A nanobody against Golgi SNAP receptor complex member 1

The target is Golgi SNAP receptor complex member 1, a membrane-trafficking SNARE protein, here from the flowering-plant group Pentapetalae. The sequence used may be only one domain of it.

Target sequence: MEVSSSWDALRKQARKLEAQLDEQMNSYRKVVSTKVSTKSDTTETDLESGIDQLLKQLQQLNSQMQAWVSSGGSEMVSHTLTRHQEILQDLTQVLWVLNQ

The binder is a nanobody of 125 residues, with three binding loops (CDR1 to CDR3) on a framework. Both chains are numbered sequentially, not by an antibody scheme.

Starting design: QVQLQESGGGLVQAGGSLRLSCAASGRTDIINAMGWFRKAPGKEREFVAAINLAVDTTYYADSVKGRFAFSRDNAKNTVYLQMNSLKPEDTAVYYCVANTSGVAVSPRAESWDYWGQGTQVTVSS

Folding the sequences together gives this model.
């Protein structure tokens, strides 16, 4: 929703998702690093799927923040959006590495 | 839903090149990732290459890095796989894949929602 106060709400949601992703990524990292076999188990598959769903939500939120910035955001707000986009890219790269 | 149509397979000598194409149709607006898997006789489906459309980042299997190049044409909802320096072990049915339920690229075949019918690539010695 693009109400004038919506930027703060979008950013708060993004920070919450980013924190959740950090926690889930740490759990996933532990599961894959202690794995004895190359076979996936239910715990590993559930963690990966959950992380991917959170990434999708974060991408959608970043798209909403981009729309807000495009409608007249300041330089400071645009810089903040760039930071969130970089975090999203970093998280997707970590997941790729862990899935190797 | 999403439909995927591959083309460009065929027979080529080792060291040769082929370019595969995959056209997406249907609800292409909800596609978050596209890529390629391959299936050789007696082997499981193997990840080849894919792109995460959210961050515009392309990933390759180690076995094809430096030889295969992934590209796309957003106006046509089409992705391509340029396969150079082909080897007999690249012989396989190549499948176009797409994901709408998540955004990450995964080497696991079961993580991909949509699959094309496949195109045969045969590399002779």
């Amino acid at each position: 929703m693009e109400v004038s106060s919506s930027w703060d709400a979008l950013r708060k949601q993004a920070r919450k998702l980013e924190a959740q992703l950090d926690e889930q990524m740490n759990s996933y990292r532990k599961v894959v690093s202690t794995k004895v076999s190359t076979k996936s188990d239910t715990t590993e598959t559930d963690l990966e799927s959950g992380i991917d769903q959170l990434l999708k939500q974060l991408q959608q939120l970043n798209s909403q923040m981009q729309a807000w910035v495009s409608s007249g955001g300041s330089e400071m707000v645009s810089h903040t959006l760039t930071r969130h986009q970089e975090i999203l890219q970093d998280l997707t790269q970590v997941l790729w590495v862990l899935n190797q | 839903q999403v439909q995927l149509q591959e083309s460009g397979g065929g027979l080529v000598q080792a060291g040769g090149s082929l370019r595969l194409s995959c056209a997406a149709s249907g609800r292409t607006d909800i596609i978050n990732a596209m890529g390629w898997f391959r299936k050789a006789p007696g082997k499981e489906r193997e990840f080849v290459a894919a792109i995460n459309l959210a961050v515009d980042t392309t990933y390759y299997a180690d076995s094809v890095k430096g030889r295969f190049a992934f590209s796309r044409d957003n106006a046509k909802n089409t992705v391509y796989l340029q396969m150079n320096s082909l080897k007999p072990e690249d012989t396989a049915v190549y499948y176009c894949v797409a994901n709408t339920s998540g955004v990450a690229v995964s080497p696991r075949a079961e993580s991909w929602d949509y699959w094309g019918q496949g195109t045969q690539v045969t590399v002779s010695s």

The site lies mainly on helical stretches of the target, from Glu48 to Gln59 and from Leu88 to Asn99, and mixes charged, polar and hydrophobic side chains. The starting binder meets it with CDR2, CDR3 and framework residue Phe47. All structures and effects on binding described here are computed predictions, not measurements. Each mutant is made from the running best, initially the starting design, and compared with it.

1. T100K is predicted to weaken binding greatly. The binder's Thr100, in CDR3, only grazes the target's Lys56, and with lysine in its place the complex cannot be modelled with confidence. A plausible cause is repulsion between the new positive charge and Lys56. The starting design remains the running best.

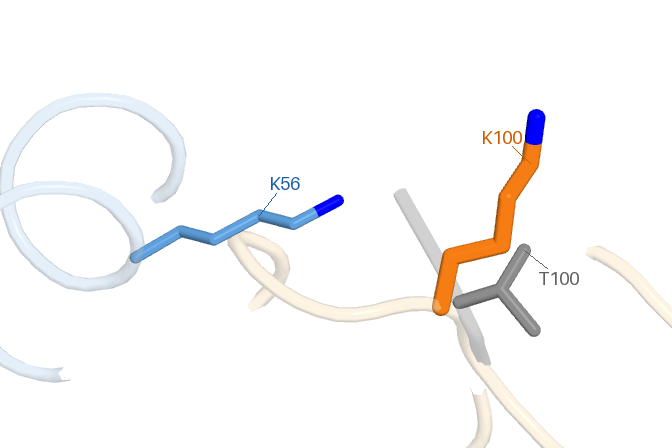
T100K laid onto the earlier design's pose near Lys56, with the old side chain gray, the new one orange and target residues blue. In every panel, a dashed line is a polar contact in that particular model; the text follows the consensus of the predictions, so the two can differ.

2. Bearing the G102K substitution, the binder is expected to bind the target less strongly. Gly102 in CDR3 scarcely reaches the target's Asp52. Lysine packs against that acid but forms no salt bridge, and the neighbouring binder residue Ser101 loses its backbone hydrogen bond to the target's Gln53. The added side chain may disturb the loop, and Gly102 stays.

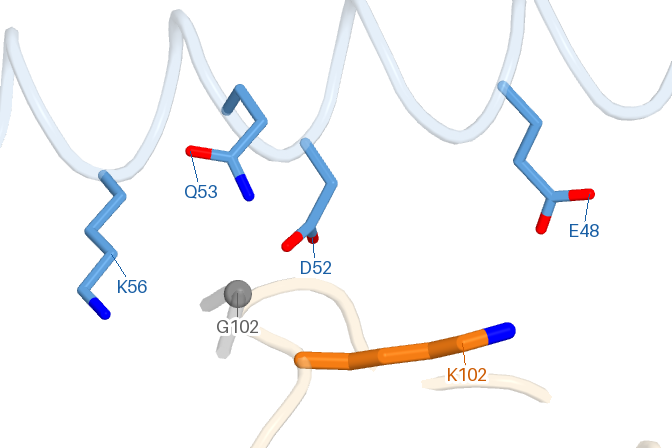
G102K with target residues Glu48, Asp52, Gln53 and Lys56.

3. Next to the running best, the S101T mutant is predicted to bind worse. Serine and threonine at this CDR3 position both make the backbone hydrogen bond to the target's Gln53, so the contacts do not explain the loss. Ser101 is retained.

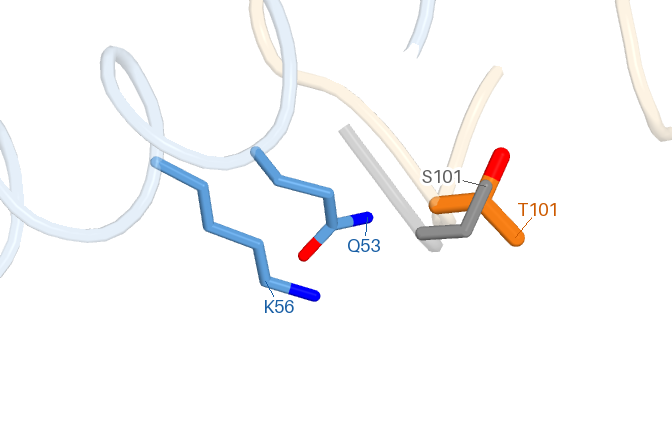
S101T with target residues Gln53 and Lys56.

4. Carrying R108I, the binder forms a modelled interaction that is far weaker than that of the running best. Arg108 in CDR3 makes a salt bridge with the target's Glu48. Isoleucine has neither the charge nor the reach to replace it, and no reliable pose emerges. The charge pair probably helps to anchor the loop, and the arginine is kept.

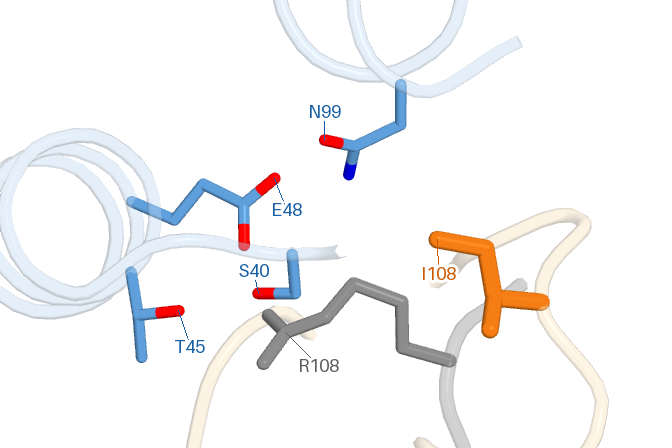
R108I with target residues Ser40, Thr45, Glu48 and Asn99.

5. G102S sharply weakens predicted binding. The CDR3 glycine has only marginal contact with the target's Asp52, yet the serine mutant has no dependable placement on the target. Since small serine fares even worse than lysine, bulk alone is a poor explanation. The loop may instead need a backbone conformation that glycine adopts most easily, and glycine stays.

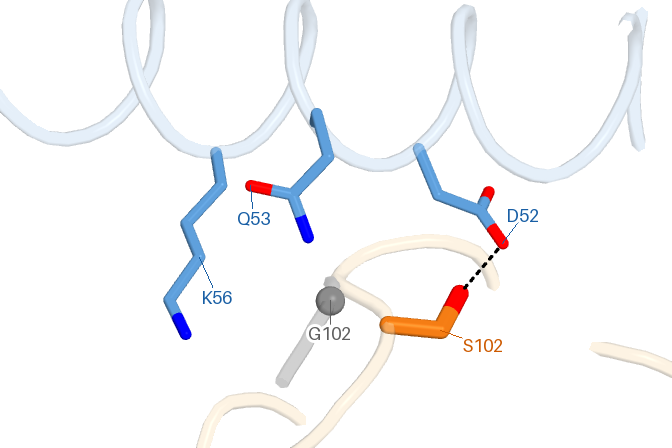
G102S with target residues Asp52, Gln53 and Lys56.

6. With the Y59L substitution, the binder is computed to bind much less strongly. Tyr59 in CDR2 lies against the target's Gln93 and Trp96, whereas the leucine mutant cannot be positioned with confidence. Leucine is hydrophobic but lacks tyrosine's flat ring and hydroxyl, either of which could matter on this partly polar surface. The change is discarded.

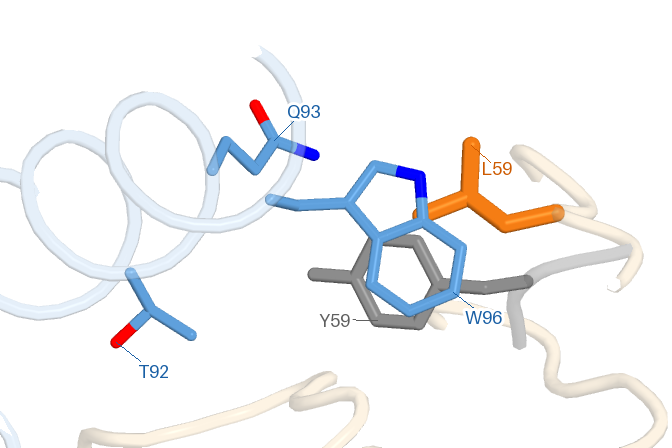
Y59L with target residues Thr92, Gln93 and Trp96.

7. Compared with the running best, the Y59M mutant is predicted to bind far worse. Methionine is longer and more flexible than leucine, but it too leaves the binding mode uncertain. Adaptable hydrophobic bulk apparently cannot replace tyrosine against the target's Gln93 and Trp96, so Tyr59 remains.

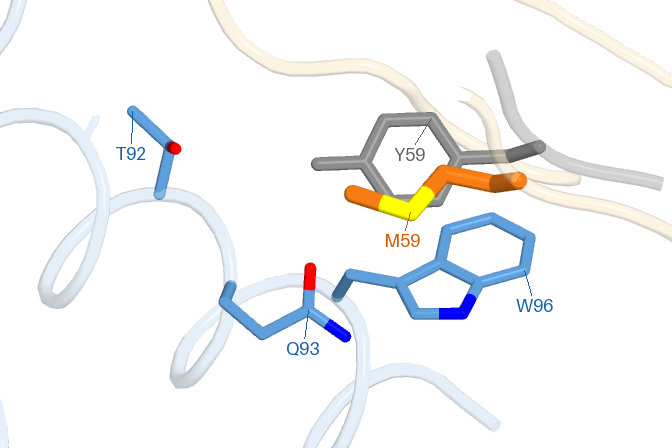
Y59M with target residues Thr92, Gln93 and Trp96.

8. Carrying N32V, the binder has a predicted interaction much weaker than that of the running best. Asn32 in CDR1 merely brushes the target's Lys56, and the valine mutant yields no trustworthy complex. So slight a contact does not account for the result, although the asparagine may help to shape the binder's loops. It is left in place.

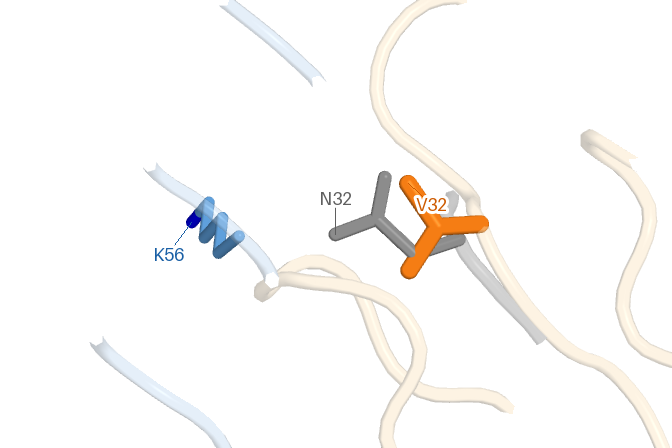
N32V laid onto the earlier design's pose near the target's Lys56.

9. A104R is predicted to improve binding. Ala104 in CDR3 packs against the target's Leu95 and makes a backbone hydrogen bond to Asp52. Arginine preserves these contacts, and also lies against the target's Glu48 and Asp52 and forms salt bridges with them. Its hydrocarbon stem suits the leucine while its charged tip complements the acids, which probably explains the gain. This mutant becomes the running best.

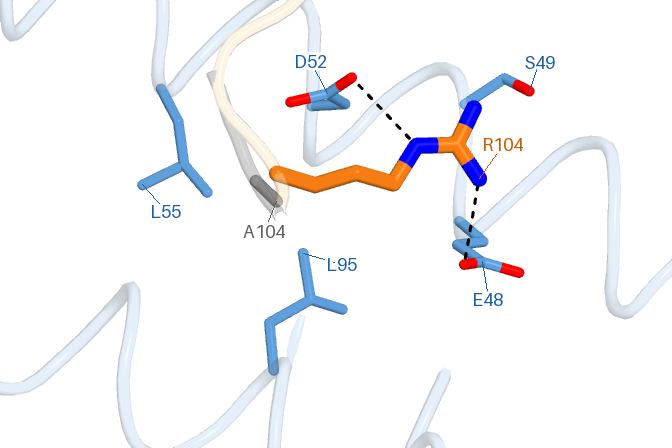
A104R with target residues Glu48, Ser49, Asp52, Leu55 and Leu95.

10. Bearing the T57Q substitution, the binder is expected to bind with essentially unchanged strength. Thr57 in CDR2 hydrogen-bonds to the target's Gln89, and glutamine does the same. One neutral polar group seems to serve about as well as the other, and the change is not carried forward.

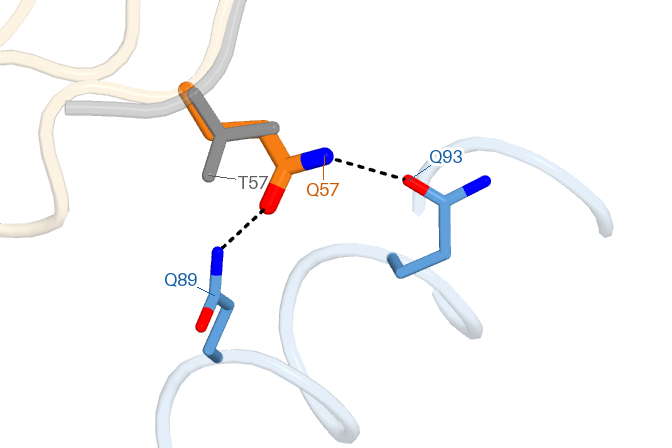
T57Q with target residues Gln89 and Gln93.

11. Next to the running best, the V55R mutant is computed to bind far worse. Val55 in CDR2 rests on the target's Leu88 and Gln89, and with arginine no convincing pose is found. The long, charged side chain may be hard to accommodate against these uncharged residues. The running best is unchanged.

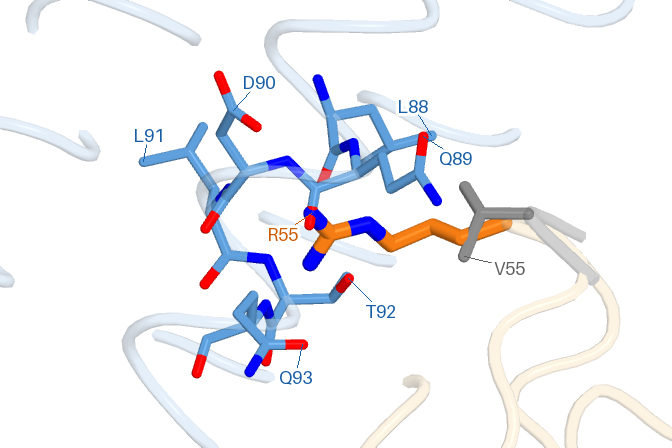
V55R laid onto the earlier design's pose, with target residues Leu88 to Gln93.

12. Carrying R104N, the binder forms a predicted interaction weaker than that of the running best. Asparagine keeps the backbone hydrogen bond to the target's Asp52 and still packs against Asp52 and Leu95. Being short and neutral, however, it gives up the salt bridges to Glu48 and Asp52. This supports the inference that charge and reach are what arginine contributes, and Arg104 stays.

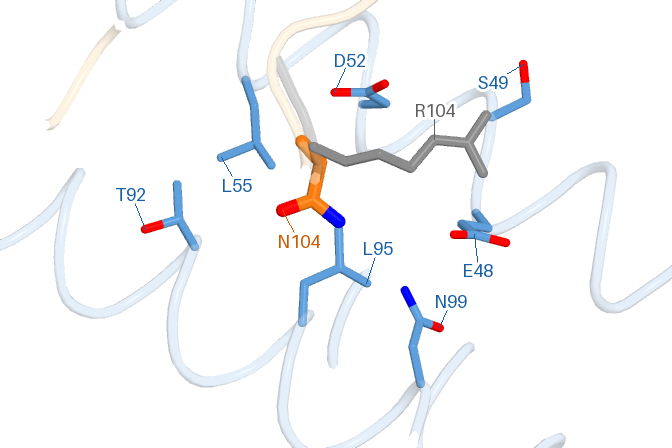
R104N with target residues including Glu48, Asp52, Leu95 and Asn99.

13. V55Q improves predicted binding. Where valine only packed against the target's Leu88 and Gln89, glutamine packs against Leu88 and Thr92 and hydrogen-bonds to Gln59 and Thr92. Nearby, the binder's Thr57 trades its hydrogen bond to Gln89 for packing, and its Val103 now touches Gln59. A neutral amide of moderate length appears to reach polar partners that valine cannot, without arginine's bulk or charge. The change joins A104R in the running best.

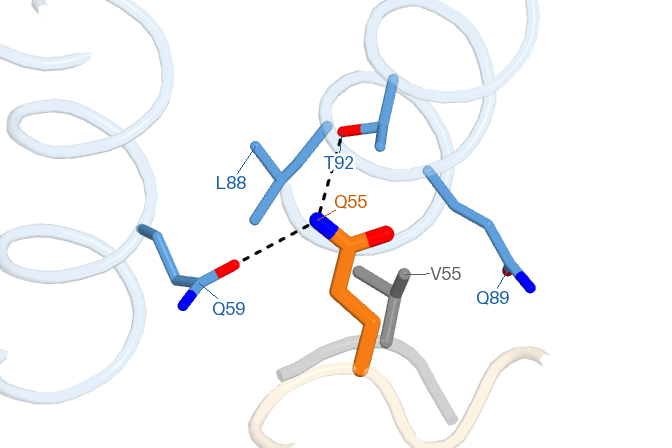
V55Q with target residues Gln59, Leu88, Gln89 and Thr92.

14. With the N52D substitution, the binder is predicted to bind much less strongly. The binder's Asn52, in CDR2, hydrogen-bonds to the target's Gln59, while the aspartate mutant has no well-defined pose. Aspartate is nearly the same shape, so the likely cause is the loss of the amide's hydrogen-bond donor or the cost of placing a charge in the interface. Asparagine is retained.

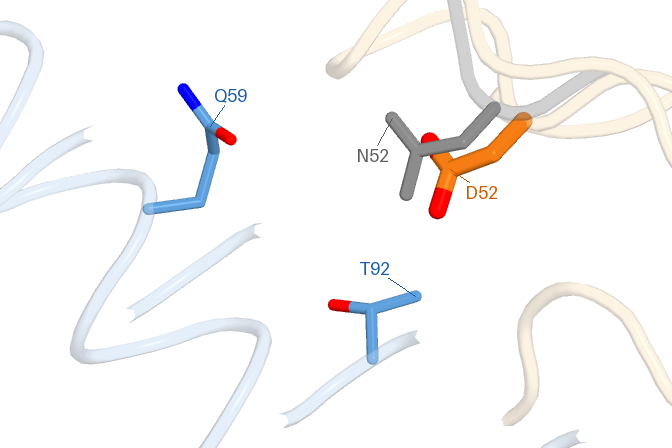
N52D with target residues Gln59 and Thr92.

15. Against the running best, the S106Y mutant is expected to bind better. Ser106 in CDR3 only skirts the target's Glu48, Trp96 and Asn99, whereas tyrosine packs against Asp52 and hydrogen-bonds to it. Other contacts shift as well. The binder's Gln55, Val103 and Arg104 gain packing against Gln89, Asp52 and Thr92, respectively. Gln55 loses its hydrogen bond to Gln59, and Ser101 and Val103 lose their backbone hydrogen bonds to Gln53 and Asp52. The larger side chain and the added packing seem to outweigh these losses, and the running best is now V55Q/A104R/S106Y.

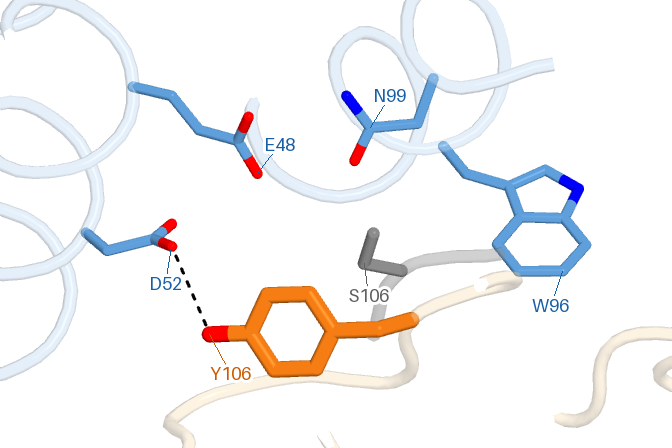
S106Y with target residues Glu48, Asp52, Trp96 and Asn99.

16. Carrying V103A, the binder forms a modelled interaction that roughly matches that of the running best. Val103 in CDR3 packs against the target's Asp52, Leu55 and Lys56. Alanine no longer reaches Leu55, but the binder's Ser101 gains a backbone hydrogen bond to Lys56. The effects may offset each other, or the Leu55 contact may matter little. Valine is kept.

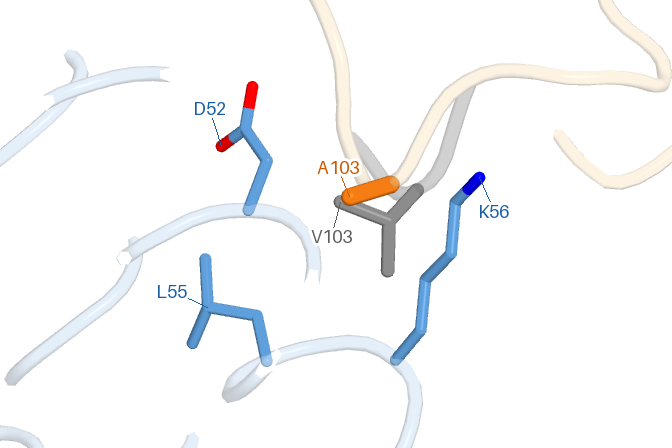
V103A with target residues Asp52, Leu55 and Lys56.

17. Y59F is predicted to weaken binding greatly. In the running best, Tyr59 packs against the target's Trp96, and phenylalanine keeps this contact while adding Thr92. Elsewhere, the binder's Asn52 and Gln55 gain hydrogen bonds to Gln59, and Val103 regains its backbone hydrogen bond to Asp52. However, Gln55 and Val103 lose their packing against Gln89 and Asp52, and Arg104 loses its salt bridge to Glu48. Phenylalanine, leucine and methionine all lack tyrosine's hydroxyl, which suggests that this group matters, though no direct hydrogen bond shows why. Tyr59 stays.

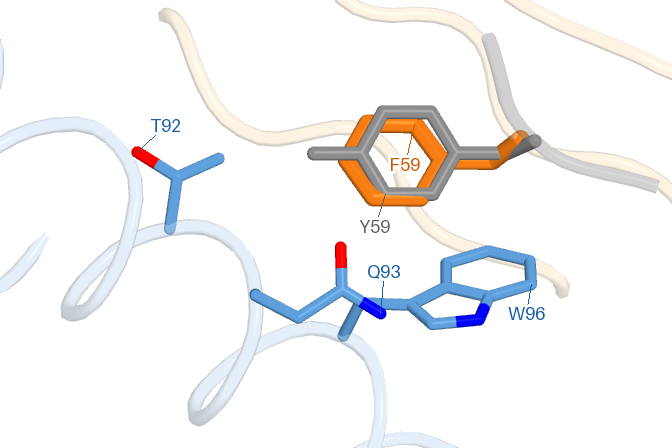
Y59F with target residues Thr92, Gln93 and Trp96.

18. Bearing the R104D substitution, the binder is computed to bind far less strongly. Arg104 by now forms salt bridges with the target's Glu48 and Asp52, packs against Thr92 and Leu95, and hydrogen-bonds to Asn99. With aspartate, the complex cannot be reliably modelled. A negative charge is probably repelled by the acids, consistent with a larger loss than neutral asparagine caused. The change is rejected.

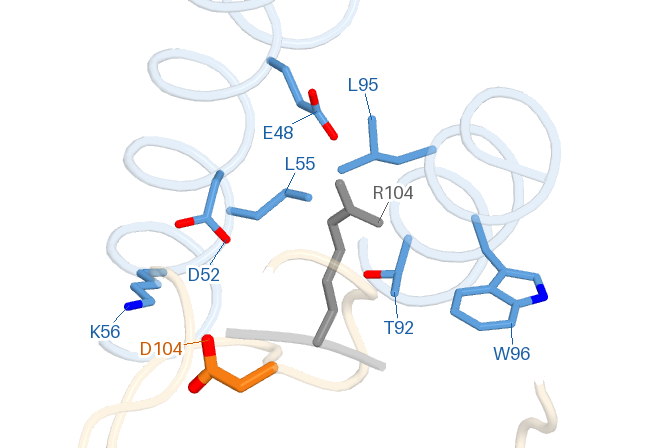
R104D with target residues including Glu48, Asp52, Thr92 and Leu95.

The best design overall is V55Q/A104R/S106Y. Its interface is modelled with confidence, and it is predicted to bind far better than the starting design.

Final design: QVQLQESGGGLVQAGGSLRLSCAASGRTDIINAMGWFRKAPGKEREFVAAINLAQDTTYYADSVKGRFAFSRDNAKNTVYLQMNSLKPEDTAVYYCVANTSGVRVYPRAESWDYWGQGTQVTVSS

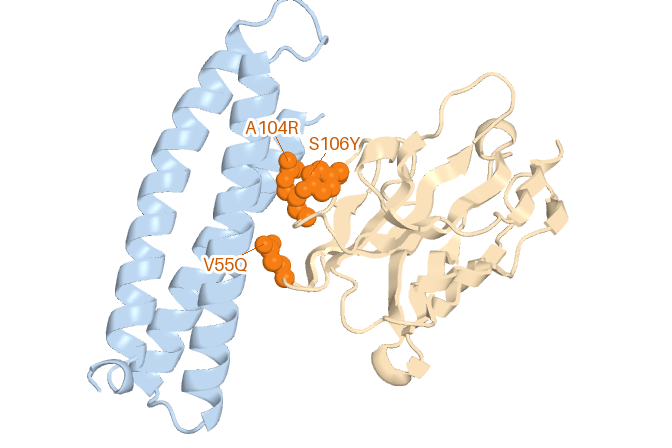
The whole final complex, with the target pale blue, the binder pale orange and the side chains that differ from the start shown as orange spheres.

For this target, the predictions favor a CDR3 that complements the acidic patch at Glu48 and Asp52. That means long, positive side chains at binder positions 104 and 108, both arginine here, and a tyrosine at 106 to pack against Asp52 and hydrogen-bond to it. The target's Trp96 is covered by the binder's Phe47, Tyr59, Val105 and Pro107, of which only Tyr59 was varied, and none of its replacements served. Around the target's Gln59, Gln89 and Thr92, neutral polar side chains are favored, with asparagine at binder position 52 and glutamine at 55. Position 57 accepts threonine or glutamine, and 103 accepts valine or alanine.

The predictions argue against a neutral or acidic residue at binder position 104, a hydrophobic one at 108, arginine at 55, aspartate at 52 and lysine at 100, beside the target's Lys56. They also favor leaving the binder's Asn32, Ser101 and Gly102 alone, since a residue that makes little contact with the target may still be needed to hold a loop in shape.